The starting design is a 64-residue minibinder that sits against protein E6 of human papillomavirus type 48, mainly through its first helix.

Target sequence: MEPQFPTDLDSYCKYFNISFFDLVLKCIFCKFSVSIVDLASFHNKRLSVIWRDNTPFACCTKCLRLTALYEKDNFFVCTAKSHLLTGLVKKELSDINIRCQHCYSFLDYLEKLYHLYNDVDFLLIRGTWRGVCRNCISHEGR

Starting binder sequence: MLSEEEKEFLRDLALLLGEDVGNPDGISRELVIIYREIDGREYVFLRMKDDPDLDKYYEARRKR

Predicted structure:
């Protein structure tokens, strides 16, 4: 049985007995070191550490935004209103995990209800449903 | 048709988002990903194995 490497930053810190503030991780896309602020954002978004050749990588916020834009522009499939989405996935809206199309933050229940009450579509992108989080609504996908 | 670089990028993105293994959250059934090239542009279609009309629904939202 092979040991399983931790993929969330809290587990990573505990496994290697290091402080969060001592984390040194490179971005999987740009290969530059990820700042502590961007690592906190990475953790809050519940993004997974990628292990490549026993080397851990995270992702900086800039690359996340660029990646989200690229993914949407190139792999957009369709839209669905909230009631159609729940029928397609066969789950209640509160039970569907949905990331923001702009920043990959998970939407909380109020953010999902925003789409229902304001008739805002969810987007199917590369096999997962995306919405817009409250922060990105105010910035219009800046 | 996706380039090898694009395929590697998408694999990394799926891992990063926690989508690589099994049934991703928000999609409760097994998915089949279908890549089609239309007029030199590549489209990705999702298909649920037990929903034969899913492809038609997603294609209705596309511009030809």
């Amino acid at each position: 049985m092979e040991p399983q490497f931790p993929t969330d930053l809290d587990s990573y810190c505990k496994y290697f007995n290091i402080s969060f503030f001592d984390l040194v991780l490179k971005c999987i896309f740009c290969k530059f070191s990820v700042s502590i602020v961007d690592l906190a954002s990475f953790h809050n978004k519940r993004l997974s550490v990628i292990w490549r050749d026993n080397t851990p990588f995270a992702c900086c916020t800039k690359c996340l935004r660029l990646t989200a834009l690229y993914e949407k522009d190139n792999f957009f499939v369709c839209t669905a209103k909230s009631h159609l989405l729940t029928g397609l996935v066969k789950k209640e809206l509160s039970d569907i995990n949905i990331r923001c199309q702009h920043c990959y933050s998970f939407l909380d229940y109020l953010e999902k209800l925003y789409h229902l009450y304001n008739d805002v579509d969810f987007l199917l992108i590369r096999g997962t449903w995306r919405g817009v989080c409250r922060n990105c609504i105010s910035h219009e996908g800046r | 048709m996706l380039s090898e670089e694009e395929k590697e990028f998408l694999r990394d993105l799926a891992l990063l988002l926690g989508e690589d293994v099994g049934n991703p959250d928000g999609i409760s059934r097994e998915l089949v990903i279908i890549y089609r090239e239309i007029d030199g542009r590549e489209y990705v279609f999702l298909r649920m194995k037990d929903d034969p009309d899913l492809d038609k629904y997603y294609e209705a939202r596309r511009k030809r």

Along that helix, binder F9, L10 and L13 cover a surface that includes target F29, T67, Y70 and F75, while binder L16 nestles among target F42, L47, I50 and C59. Binder D12 forms a salt bridge with target R52, and binder E19 with target R126 and R130. Farther along the chain, binder Y57 and R61 touch target L88 and C78. All structures and binding outcomes here are computed predictions, and none has been measured experimentally.

Each variant is made from the current lead, the best design so far, and compared with it. Substitutions are always in the binder.

Q: Does L10V+R61L disrupt the binder's association with the target? L10 rests against target F75 and R126, and R61 against target C78.

A: No, predicted association is about the same, and the starting design remains the lead. V10 keeps both partners, while L61 meets target L84 in a shifted pose. Binder Y43, F45 and L46 gain packing around target V77 and C78, which may compensate for the contact R61 gives up.

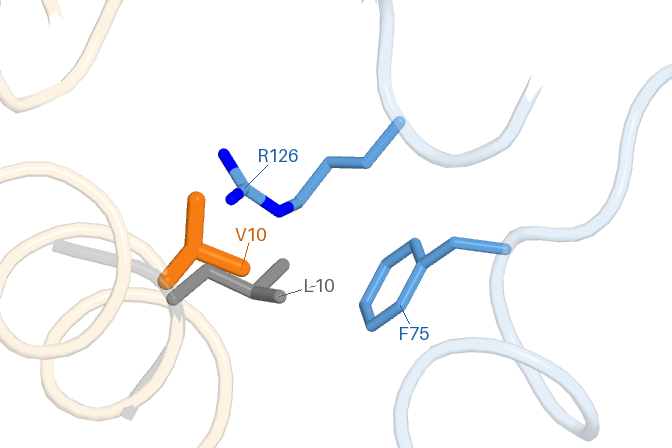
L10V beside target F75 and R126, with the old side chain gray, the new one orange and target residues blue. Dashes in these pictures mark polar contacts in a single prediction; the text counts only contacts that most of the models share.

Q: What consequence does M1H+F9M have for binding? M1 has no lasting contact, and F9 lies against target F29, T67 and Y70.

A: Predicted binding becomes much stronger, and this variant becomes the current lead. M9 keeps target F29 and Y70, and the pose shifts, bringing binder L31 onto target L124 and binder Y35 onto target V77. Replacing a rigid ring with flexible methionine may let the binder's strands settle closer, although neither substitution is tested alone.

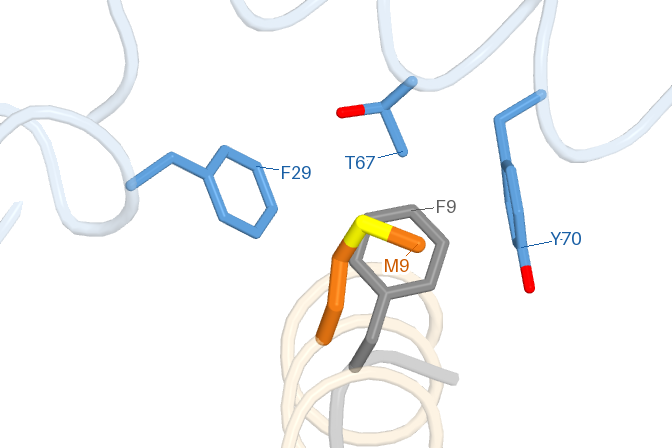
F9M with target F29, T67 and Y70.

Q: Does N23Y+R29E+Y35R compromise recognition of the target? N23 and R29 are loop residues without steady partners, while Y35, in the first strand, touches target V77.

A: Yes, predicted recognition is severely compromised. None of the new side chains holds a contact, and binder L31 and L46 lose target L124 and L88. Charged arginine is probably a poor match for a nonpolar valine, but the loop substitutions may contribute.

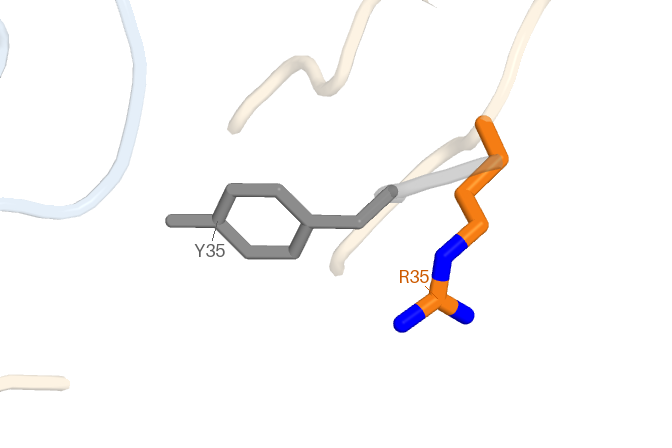
Y35R, with the earlier binder overlaid on the new pose.

Q: Does binding get worse or better with L15I+D25E+Y57W? L15, in the helix, contacts target I50. In the loops, D25 grazes target F75 and Y57 now has no regular partner.

A: Slightly better, the prediction suggests, and all three are carried forward. I15 still meets target I50, E25 still grazes target F75, and W57 finds no steady partner. The contacts do not explain the small gain.

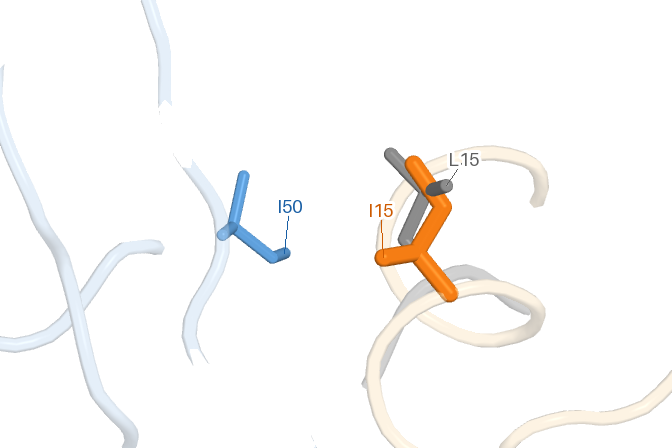
L15I next to target I50.

Q: True or false: L31V+R61H+R64Q would cost the binder some binding. Strand residue L31 touches target L124, and R61 shares a backbone hydrogen bond with target T79. Terminal R64 lies against target F76, T79, L123 and the like-charged K72.

A: True, much of the predicted binding is lost. V31 only brushes target W129, H61 and Q64 hold no contacts, and binder Y35 leaves target V77. The strands and tail appear to loosen together, and no single substitution can be blamed.

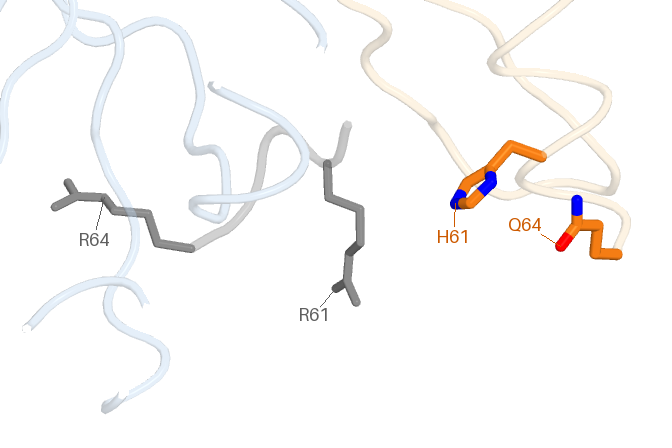
R64Q and R61H, with the earlier binder superimposed on the new pose.

Q: Does V21D+R64F disrupt association with the target? Loop residue V21 leans on target R126, and R64 on target K72, F76, T79 and L123.

A: Yes, modelled association is weakened. D21 forms no steady contact despite a charge opposite to that of target R126, and F64 retains only target T79 and L123. Lost packing at either site may outweigh any relief from removing a positive charge beside target K72.

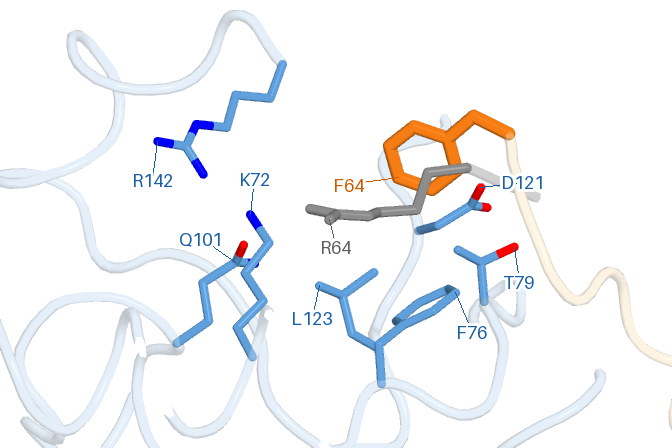
R64F among target residues including K72, F76, T79 and L123.

Q: What does E30N+E59P do to binding? E30 sits in a loop without a target partner, and E59, in the third strand, only skims target L84.

A: Predicted binding is essentially unchanged, so the current lead stays. N30 also has no partner, and P59 skims the same leucine. Proline often disturbs strands, but seems tolerated at this fringe of the interface.

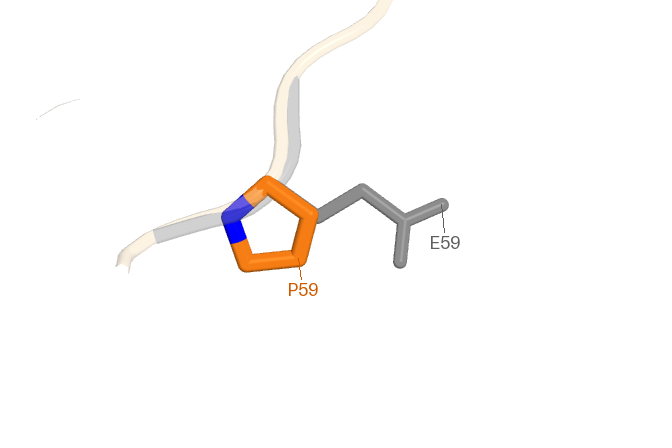
The E59P site in the binder.

Q: Does L13I compromise recognition? L13 reaches from the helix to target T67, E71 and Y104.

A: No, computed recognition is about the same, and the substitution is not kept. I13 touches only target T67, perhaps because isoleucine branches closer to the backbone. New backbone hydrogen bonds, from binder L10 and P24 to target R126 and from binder G26 to target G127, may offset the lost packing.

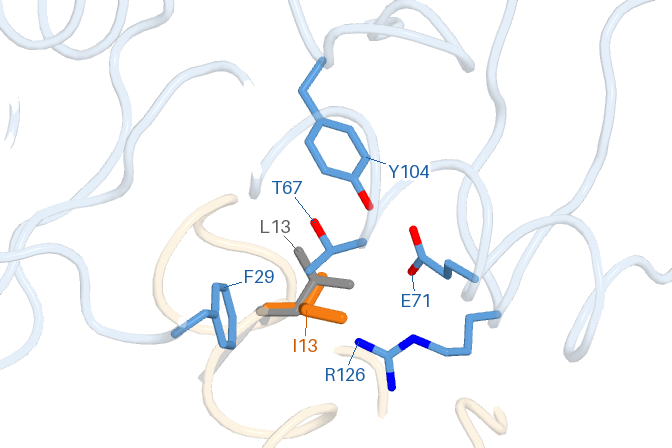
L13I with target F29, T67, E71, Y104 and R126.

Q: Can you tell whether binding gets worse or better with P24E? This loop proline makes only glancing contact with target R126.

A: Most likely neither, according to the prediction, and the current lead stands. E24 has no steady partner. Binder E19 gains a salt bridge to target R126 and binder E25 reaches target N97, while binder L10 loses target R126. The rearrangement seems to be an even trade.

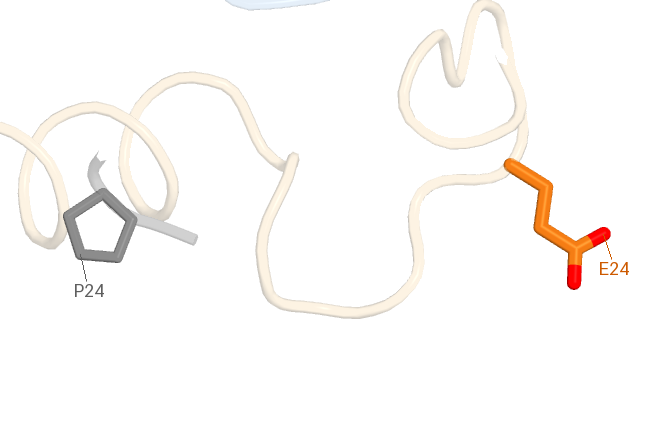
P24E, with the earlier binder overlaid on the new pose.

Q: True or false: E19Q would cost the binder some binding. Just past the helix, E19 touches target T128 and forms a salt bridge with target R130, but lies near negatively charged target E71.

A: False; it gains slightly in predicted binding and becomes the current lead. Q19 hydrogen-bonds to target R126, as does the backbone of binder P24. A neutral amide gives up the salt bridge but avoids repulsion from target E71, plausibly a nearly balanced exchange.

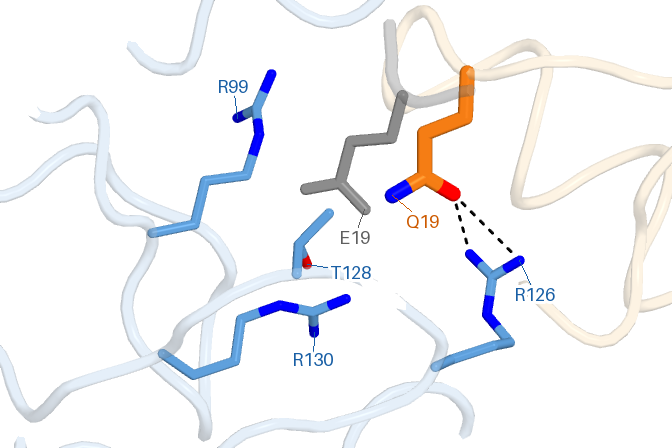
E19Q with target R99, R126, T128 and R130.

Q: Does L16S+A60Y+R62I disrupt association? L16 sits among target F29, F42, I50 and C59, with a backbone hydrogen bond to target S48. A60 touches target C78, and R62 hydrogen-bonds to the backbone of target F76 and V77.

A: Yes, predicted association is weakened. S16 bonds to target S48 but packs only against target I50. Y60 spreads over target C78, A80 and L84, and I62 touches target F76 without the former hydrogen bonds. Small, polar serine probably underfills the hydrophobic pocket, though losing the arginine's bonds could matter too.

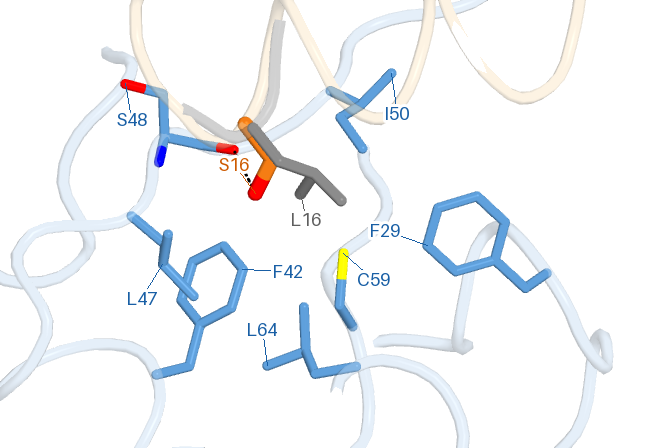
L16S with target residues including F29, F42, S48, I50 and C59.

Q: What consequence does L17V+A60Y+R62W have for binding? Helix residue L17 lies against target R99 and Y104, A60 meets target C78, and R62 bonds to the backbone of target F76 and V77.

A: Binding is predicted to become much weaker. V17 keeps both partners and adds a backbone hydrogen bond to target R99, but neither Y60 nor W62 holds a contact. Tyrosine at position 60 does pack in the previous variant, so the difficulty may lie with tryptophan or with the combination.

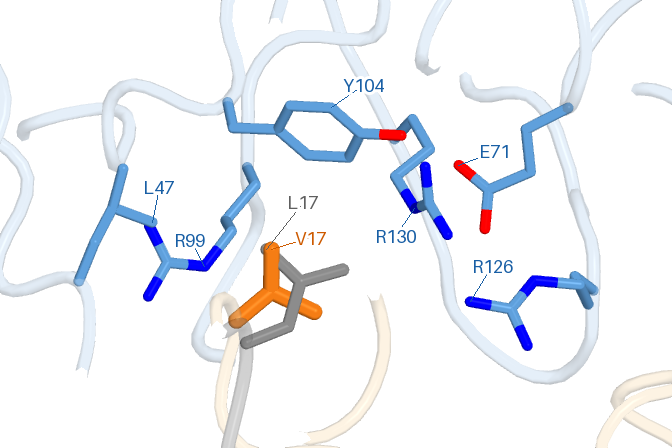
L17V with target residues including L47, R99 and Y104.

Q: Does E25D compromise recognition of the target? In the current lead, loop residue E25 rests on target F75.

A: No, recognition is expected to be unaffected, and E25 stays. The shorter D25 only brushes target F75 and R126, while binder K63 gains a salt bridge with target D121. The longer side chain's packing is probably minor or easily compensated.

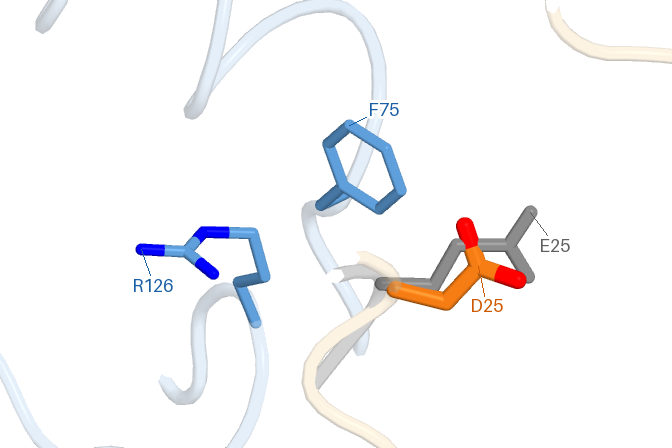
E25D beside target F75 and R126.

Q: Is binding worse or better with P24E+R47H+A60N? The backbone of P24 now bonds to target R126. In the strands, R47 grazes target L88 and A60 touches target C78.

A: Far worse, by prediction. The pose shifts, and although H47 packs against target L88 and bonds to its backbone, E24 and N60 have no steady partners. Binder G26 also loses its bond to target G127. P24E alone is neutral in an earlier lead, which casts suspicion on the strand substitutions, but P24 has no such hydrogen bond to lose there.

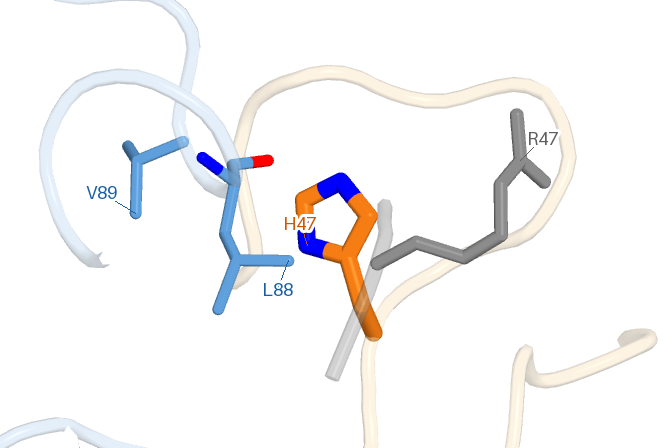
R47H near target L88 and V89, with the earlier binder overlaid on the new pose.

Q: True or false: K56Y+E59V would cost the binder some binding. Loop residue K56 lies near the similarly positive target K90, and E59 skims target L84.

A: False; predicted binding is retained, with no change of lead. Y56 has no lasting contact, and V59 still skims target L84. Binder R64 gains bonds to the backbone of target K72 and D73 as binder R61 loses its bond to target T79. Repulsion between the lysines appears to matter little.

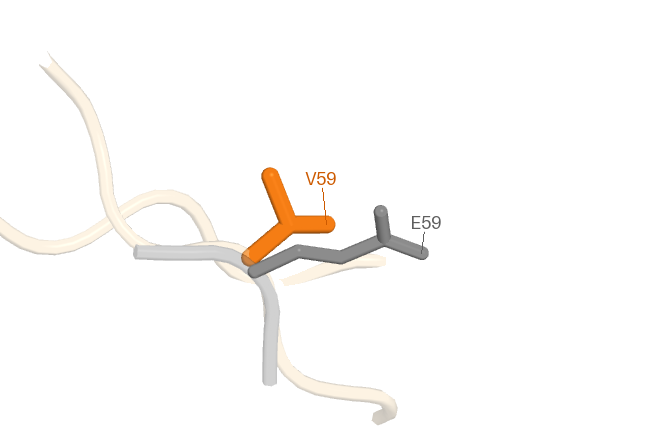
The E59V site in the binder.

Q: Does H1N+Q19E disrupt association with the target? H1 has no regular partner, and Q19 hydrogen-bonds to target R126.

A: No, modelled association is about the same, and the current lead stays. N1 remains free, and E19 returns to target T128 and R130, again close to target E71. That this reversal has no clear cost, albeit alongside H1N, suggests that glutamine's advantage is marginal.

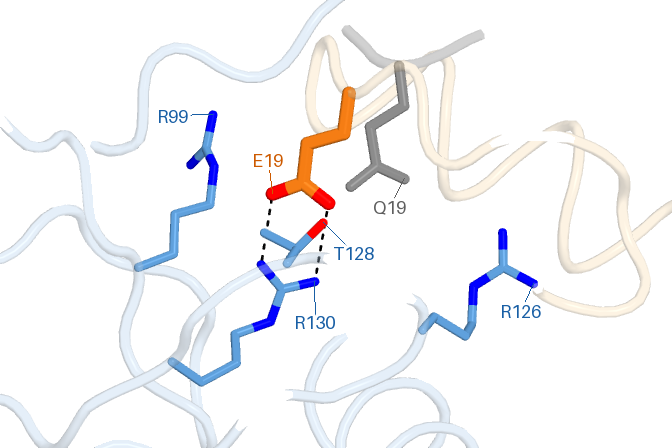
Q19E with target R99, R126, T128 and R130.

The best design overall carries M1H+F9M+L15I+E19Q+D25E+Y57W. It is predicted to bind far better than the start, with a confidently modelled interface.

Final binder sequence: HLSEEEKEMLRDLAILLGQDVGNPEGISRELVIIYREIDGREYVFLRMKDDPDLDKWYEARRKR

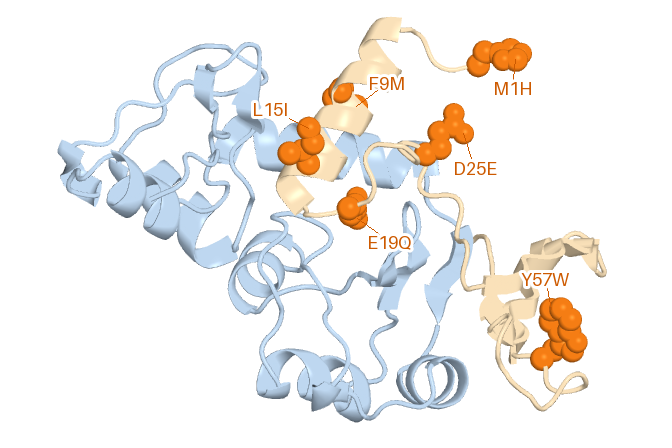
The final complex, with the target pale blue, the binder pale orange and side chains that differ from the start as orange spheres.

The predictions favor a binder that engages this target with both a helix and strands. The helix offers nonpolar side chains: M9 against target F29 and Y70, L13 against target T67 and Y104, and L16 in the pocket around target F42, I50 and C59. Methionine at position 9 arrives, together with M1H, in the largest gain, and similar aliphatic residues are tolerated at positions 10, 13 and 15. Acidic binder E8 and D12 pair with target R52, while position 19 accepts glutamine or glutamate beside the target's arginines.

On the strand side, the favored design places nonpolar or aromatic L31, Y35, V44, L46, M48 and Y58 over a patch that includes target V77, C78, L84, L88 and L124. It also keeps small A60 against target C78, and R61 and R62 hydrogen-bonded to the target backbone.

The predictions argue against a small polar residue at binder position 16 and against combinations that strip contacts from positions 31, 35, 60 to 62 or 64. Each of these warnings comes from several substitutions made together, but every large predicted loss includes a strand residue losing its hold on the target.